User: What surface of the target does this nanobody cover?

Expert: The target is a putative pterin-4-alpha-carbinolamine dehydratase from Candidatus Sysuiplasma superficiale. The nanobody covers a helix near its N-terminus, nearby loops and short stretches of strand. All structures and binding outcomes here come from computation, not from measurement.

User: These are the sequences, each numbered sequentially along its chain.

Target: MNVPTWELRYLQQNRKLDENEIAQKLASLDGWRIQDGKLSRSFKFAGFEEAIAFIVRIALEIEKIDHHPEMVNEYSTVTFRLTTHKIRNPDGTVSSGISLLDFELASRIDAHFRNYTSG

Starting nanobody: QVQLQESGGGLVQAGGSLRLSCAASGSLSSFKVLGWYRQAPGKLRELVAAISSAGDTLYADSVKGRFTISRDNAKNTVYLQMNSLKAEDTAVYYCNADSFHPRSDKQYWGQGTQVTVSS

A model of the two together, with the target as the first chain:
């Protein structure tokens, strides 16, 4: 297997995204928007139990990619707010903002939600 | 804290070789990625090579096939073997250790070593 570790893939392509790049990436997602500088979406569930189960399921994805979003649960609703506090730019400097990792996590969250709605 | 110190830089004719070393004052085992960056006058610092804790490597296109990154965990040292040097390789070379840890996400940098390639 010649695929490098996720850390090296991240370094290879990681940077802070500008507004145009964010708009392009948002066009391929449904239900996500920039709110207070973060990539945000809310999900509604049948009840509290289902909301908590979803959070736990997403926590497994979070651990796989070592990227921890803000998660807010209010009864049957879960809101995710994604940002990267330390973006490792190709020049080795660090900035904060929206990165490709935020969009990767958003895509994984969406995939799990589609599974929930299909069951 | 970890301190990084580069050595092995200097003046070399085009086509020649140099081996850079980066000695760490502490264990490198907690870092997910070790790397070499360089900065030429008037240019942004750029990634040259990186090696993950799993041993995977990443190289900038401009050095691929000519440079080799390696590590010796027992000596807490990372190396950059530079062959077939070109004038455009002239730069200050920096060693970097990156934890990529979600709860203690830190980078450490050396002070740099000058590499000058004459024609």
């Amino acid at each position: 297997m010649n695929v490098p570790t996720w850390e090296l893939r991240y370094l290879q392509q990681n940077r802070k995204l500008d507004e145009n790049e964010i708009a392009q990436k948002l066009a391929s997602l449904d239900g996500w928007r920039i709110q207070d500088g973060k990539l945000s979406r809310s999900f509604k569930f049948a009840g509290f139990e289902e909301a908590i189960a979803f959070i736990v399921r997403i926590a497994l994805e979070i651990e796989k990619i070592d990227h921890h979003p803000e998660m807010v649960n209010e009864y049957s609703t879960v809101t995710f707010r994604l940002t990267t506090h330390k973006i490792r730019n190709p020049d080795g400097t660090v900035s904060s903002g929206i990165s490709l990792l935020d969009f990767e996590l958003a895509s994984r969250i969406d995939a799990h939600f589609r599974n929930y709605t299909s069951g | 804290q970890v301190q990084l110190q580069e050595s092995g830089g200097g003046l070399v004719q085009a086509g020649g070789s140099l081996r850079l070393s980066c000695a760490a004052s502490g264990s490198l085992s907690s870092f997910k990625v070790l790397g070499w960056y360089r900065q030429a006058p008037g240019k942004l610092r750029e990634l040259v090579a990186a090696i993950s804790s799993a041993g995977d490597t990443l190289y900038a296109d401009s050095v691929k096939g000519r440079f080799t990154i390696s590590r010796d965990n027992a000596k807490n040292t990372v190396y950059l073997q530079m062959n077939s040097l070109k004038a455009e390789d002239t730069a200050v070379y920096y060693c970097n250790a990156d934890s990529f840890h979600p709860r203690s996400d830190k980078q450490y940098w050396g002070q740099g070593t000058q590499v000058t390639v004459s024609s």

Each round mutates the best design so far. What does S52→R do, in the binder's CDR2?

Expert: The modelled interface deteriorates sharply. Serine rests against L8 on the target's helix, whereas arginine yields no reliable pose. The long, charged side chain may not fit there.

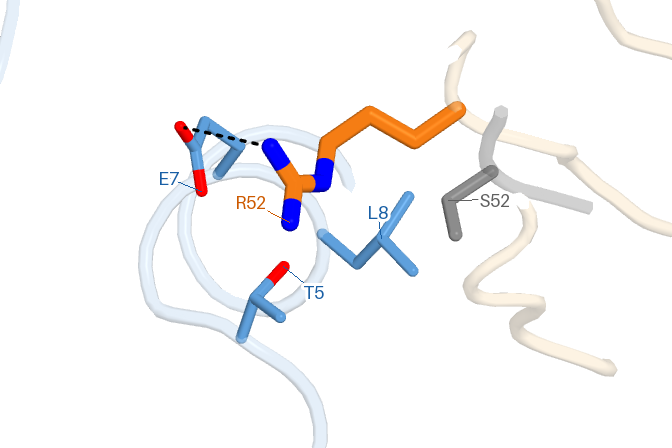
S52→R near target T5, E7 and L8, with the old side chain gray, the new one orange and target residues blue. These views use one predicted model apiece and draw its polar contacts as dashes; only those that persist from model to model count as bonds in the text.

User: What about F100→L with P102→D, in CDR3?

Expert: The modelled interface improves greatly, making this the best design so far. Leucine keeps phenylalanine's packing on target E7, Y10 and L11, but loses W6 and R88. Proline only grazed target D66, while D102 hydrogen-bonds to H67 and H68 and, through its backbone, to Y10 and D66. That polar network plausibly helps, though this round cannot divide the credit.

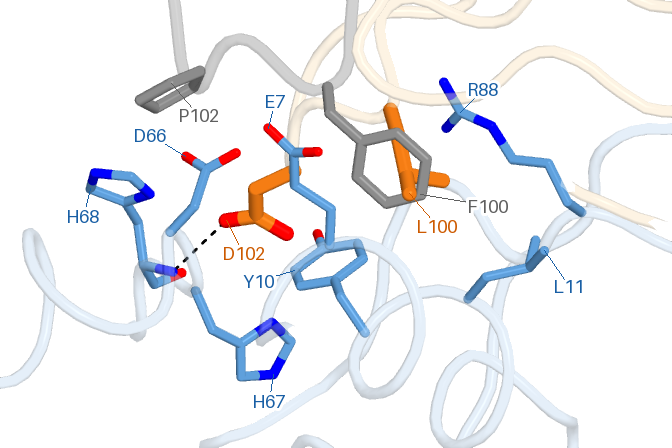
F100→L and P102→D among target Y10, L11, D66, H67 and H68.

User: Keeping those, what about R103→L with S104→W?

Expert: This pair is far inferior by the score. Leucine still packs on target H85 but cannot make arginine's hydrogen bond to the H68 backbone. Tryptophan finds no lasting contact, and the backbone bond from position 104 to target R88 disappears.

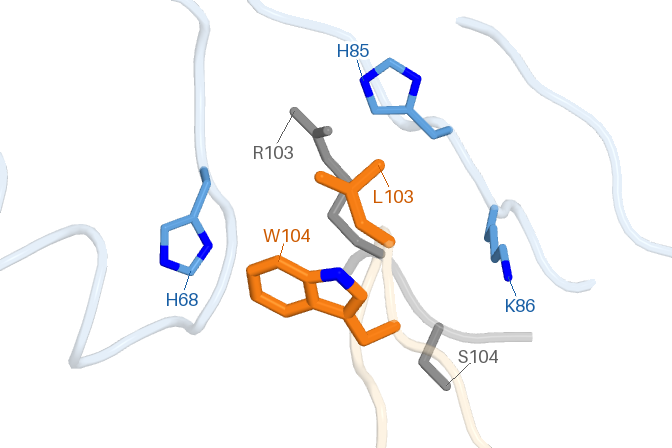
R103→L and S104→W near target H68, H85 and K86.

User: And K32→R, in CDR1?

Expert: The modelled interface is essentially unchanged, so lysine stays. Arginine keeps the packing on target E7 and adds a salt bridge to D66, with no clear predicted benefit.

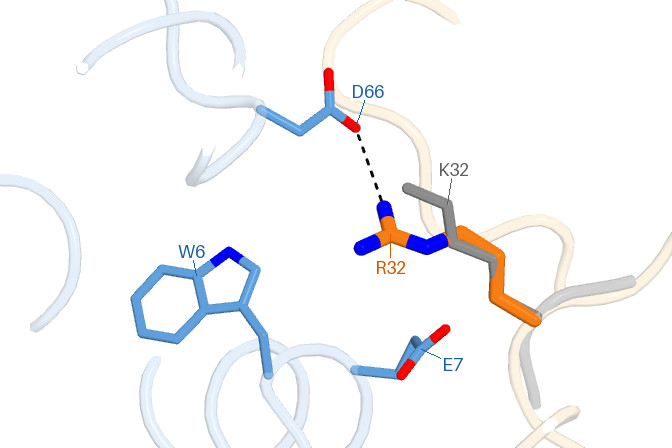
K32→R beside target E7 and D66.

User: How do L100→S and D105→S fare?

Expert: The modelled interface deteriorates badly. S100 gives up the packing on target E7, Y10 and L11, while position 105 makes only glancing contact before and after. Lost hydrophobic packing is the likelier cause, though the mutations are not separated.

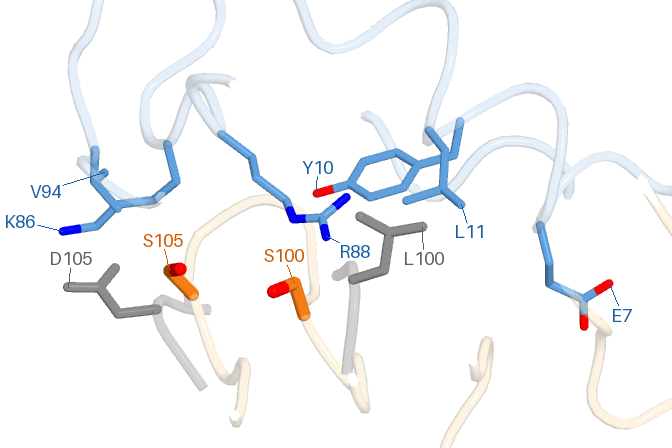
L100→S and D105→S with target Y10, L11, K86 and V94.

User: What about L100→I alone?

Expert: It is much inferior by the score. Isoleucine keeps target Y10 but loses E7 and L11. It is as large as leucine but branches nearer the backbone, which suggests that shape matters as well as hydrophobicity.

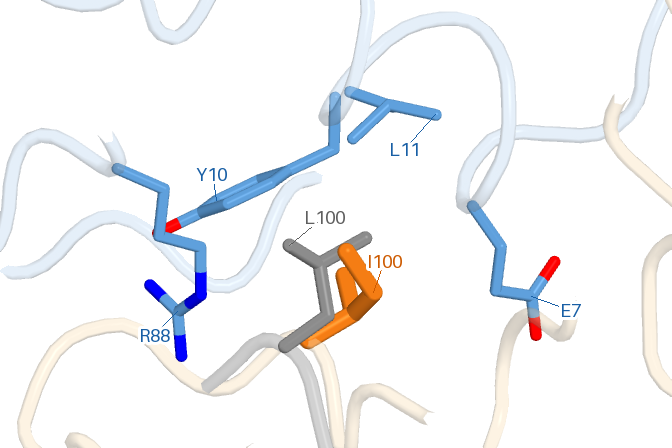
L100→I against target E7, Y10 and L11.

User: And A50→R in CDR2, with S104→P?

Expert: Together they make the modelled interface deteriorate markedly. Arginine packs on target L8 and L11, which alanine only brushed, but brings charge to a hydrophobic patch. Proline, which lacks an amide hydrogen, loses the backbone bond to target R88. Either could be responsible.

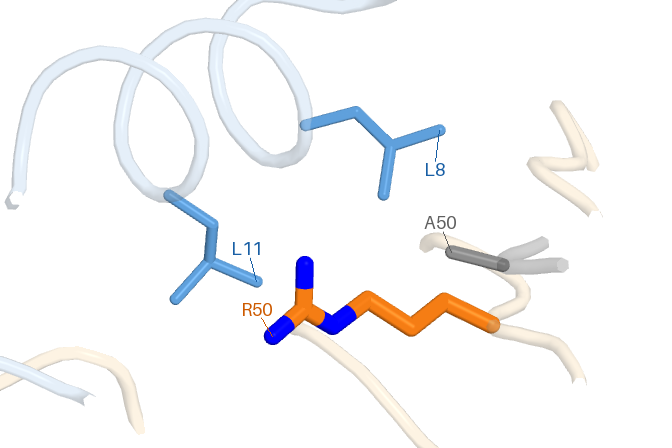
A50→R beside target L8 and L11.

User: What does D102→N do?

Expert: The modelled interface deteriorates greatly. Asparagine loses the hydrogen bonds to target D66, H67 and H68 and bonds to the H85 and K86 backbones instead. Since the two side chains are similar in shape, aspartate's negative charge probably matters among these histidines.

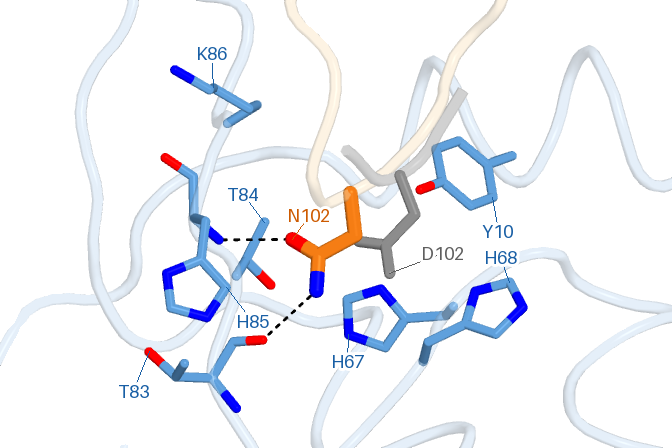
D102→N among target H67, H68, H85 and K86.

User: What about D56→P in CDR2, with R103→P?

Expert: By the score, the result is far inferior. P56 keeps target T5 and adds M1, but P103 loses H68 and H85. The binder's D102 also loses backbone bonds to target Y10 and D66, so proline may distort CDR3.

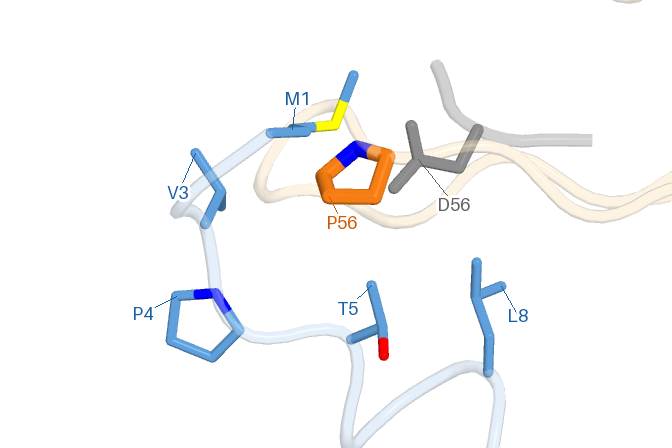
D56→P near target M1 and T5.

User: And V33→I in CDR1, with L100→K?

Expert: A large deterioration of the modelled interface follows. Valine packed on target E7 and L8, and leucine on E7, Y10 and L11, but now no dependable pose emerges. Lysine's charge may suit leucine's site poorly, though isoleucine could contribute.

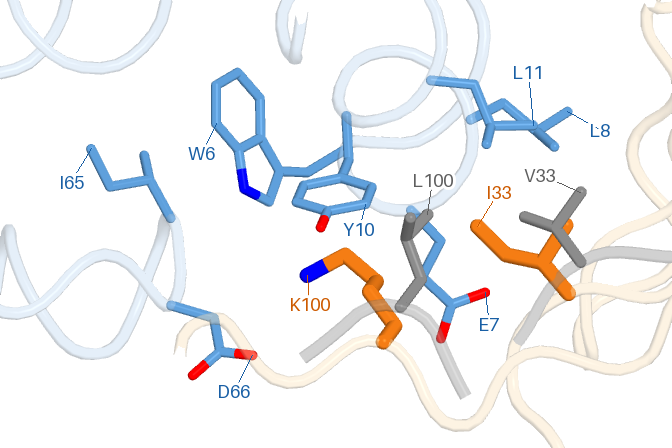
V33→I and L100→K by target E7, L8, Y10 and L11.

User: How about K32→N with D98→E, in CDR3?

Expert: That design is far inferior by the score. K32 lay against target E7, and D98 formed a salt bridge with R88. Glutamate keeps the charge with a longer reach, but the pose is too uncertain to show what changes.

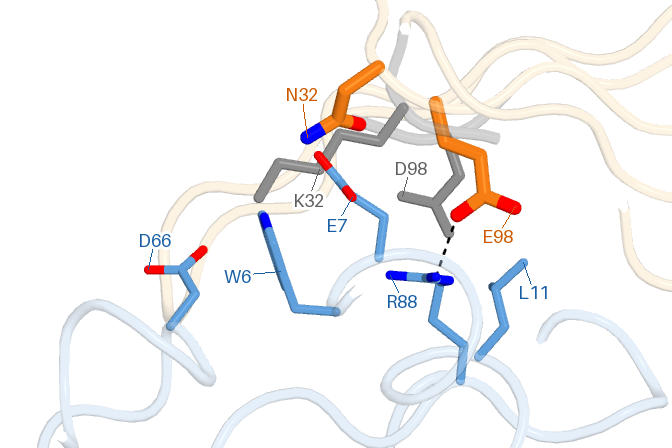
K32→N and D98→E near target E7 and R88.

User: What happens with V33→K?

Expert: The modelled interface stays about level, and valine is retained. Lysine trades target E7 and L8 for L11, while the binder's framework Y37 gains packing on target D91 and G92. Gains and losses may cancel.

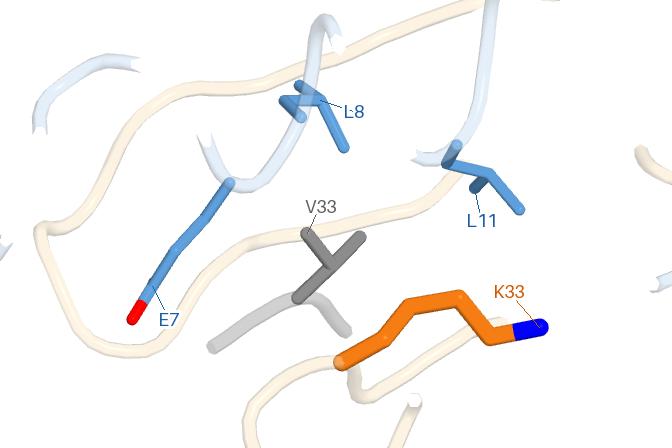
V33→K beside target E7, L8 and L11.

User: And H101→N, in CDR3?

Expert: The modelled interface improves clearly, giving a new best design so far. Asparagine drops histidine's hydrogen bond to target D66 but keeps the backbone bond to R88. The binder's D102 shifts from target D66 and H67 toward T84 and H85, hydrogen-bonding to H85. The smaller side chain may let the loop settle better.

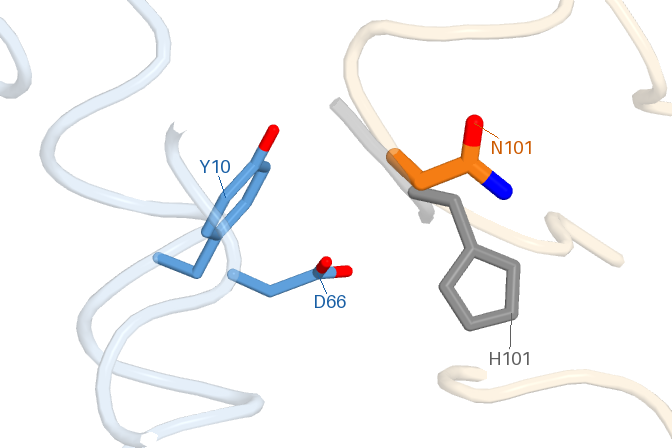
H101→N near target Y10 and D66.

User: With N101 carried forward, what about D56→S and Q107→G?

Expert: The modelled interface deteriorates steeply. D56 packed on target T5, and Q107 in CDR3 hydrogen-bonded to the target's G92 backbone. Glycine has no side chain for that bond, but without a trustworthy pose the cause stays open.

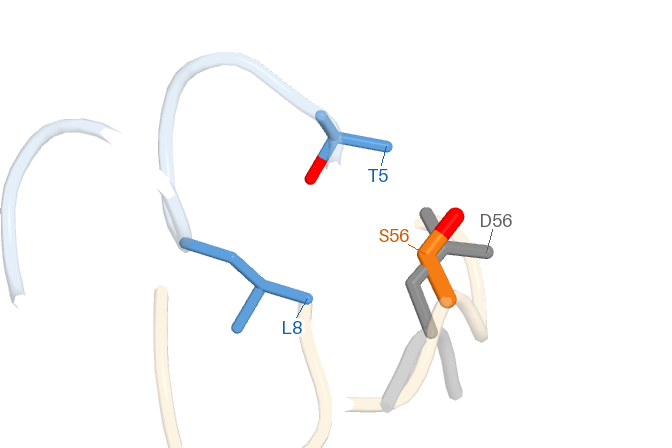
D56→S near target T5 and L8.

User: And S52→I with S104→Q?

Expert: The score rates this far inferior. Isoleucine adds target E7 to its L8 contact, but the binder's V33 loses L8. Both position 104 and N101 lose their backbone bonds to target R88. The bulkier side chains may displace the loops.

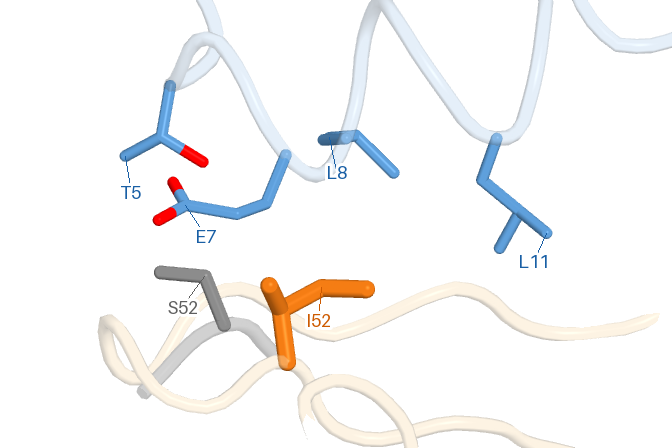
S52→I beside target E7 and L8.

User: What does D105→R do?

Expert: It makes the modelled interface deteriorate severely, leaving no credible pose. Aspartate packed on target K86 and V94 and formed a salt bridge with K86. Arginine would probably be repelled by K86 and nearby R88.

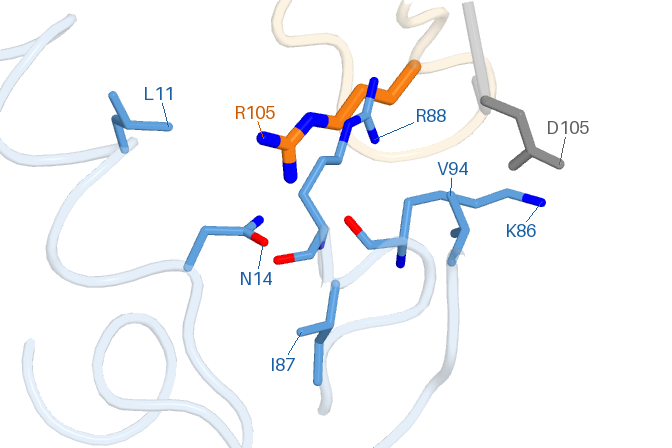
D105→R laid onto the earlier design's pose, near target K86, R88 and V94.

User: What about A50→W with S52→A?

Expert: They are much inferior by the score. Tryptophan packs on target L11, which A50 only skimmed, but positions 52 and 33 of the binder both lose target L8. The large ring may shift the binder along the helix, though losing serine could also matter.

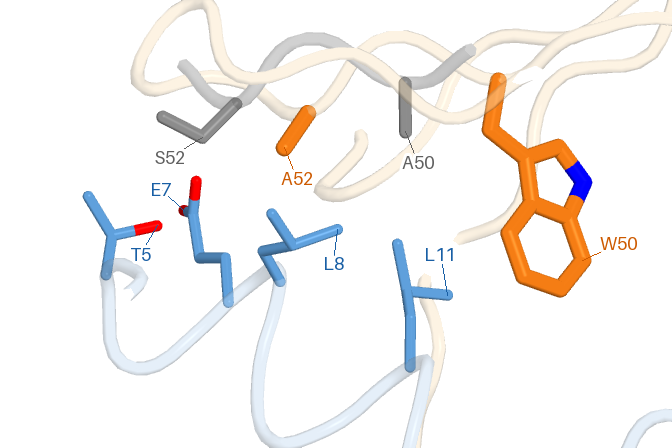
A50→W and S52→A near target E7, L8 and L11.

User: And L58→H in CDR2, with D98→N?

Expert: The modelled interface deteriorates heavily, and the binder's placement is uncertain. L58 packed on target L8 and Q12, and D98 paired with R88. Histidine is more polar and asparagine cannot form a salt bridge, so either could be at fault.

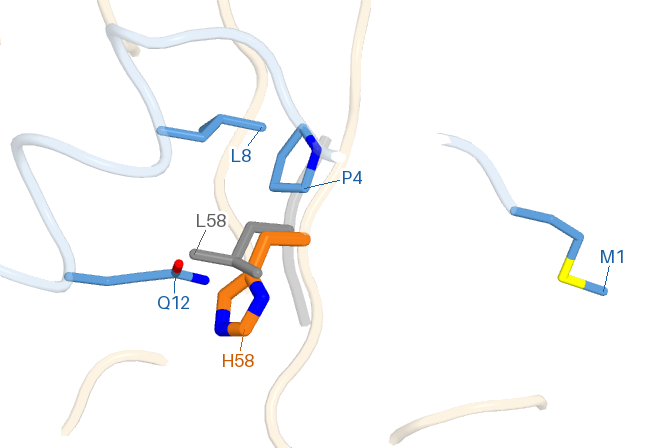
L58→H near target L8 and Q12.

User: Which design is best overall?

Expert: The one carrying F100→L, H101→N and P102→D. It is far superior to the start by the score, although its predicted interface is only moderately confident.

Final nanobody: QVQLQESGGGLVQAGGSLRLSCAASGSLSSFKVLGWYRQAPGKLRELVAAISSAGDTLYADSVKGRFTISRDNAKNTVYLQMNSLKAEDTAVYYCNADSLNDRSDKQYWGQGTQVTVSS

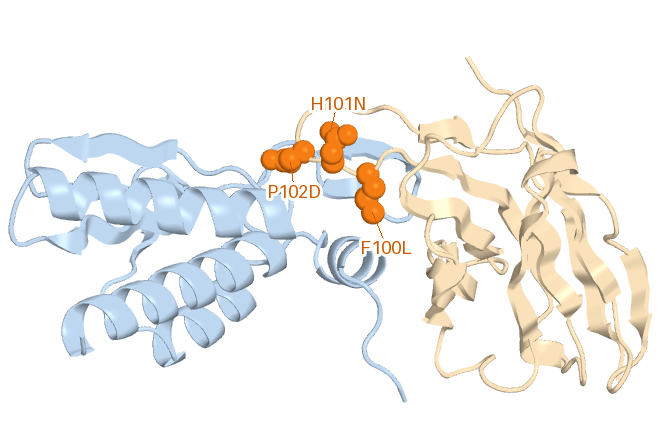
The final complex, with the target pale blue, the binder pale orange and side chains that differ from the start as orange spheres.

User: So what does this target want from a binder?

Expert: The predictions favor hydrophobic packing on its helix, with leucine at binder position 100 against target Y10 and L11, and L58 against L8 and Q12. Along the target's loops and strand, they favor polar CDR3 residues: asparagine at 101, aspartate at 102 by H85, and aspartates at 98 and 105 facing R88 and K86. Binder N101 and S104 hold R88 through backbone bonds, and R103 pairs with target D66. The evidence for binder positions 58, 98, 103 and 104 comes only from paired mutations.

Binder position 32 accepts lysine or arginine, and 33 valine or lysine. The predictions disfavor isoleucine at 100, asparagine at 102 and arginine at 52 or 105. Less certainly, they argue against bulk at 50, 52 or 104 and proline at 103 or 104.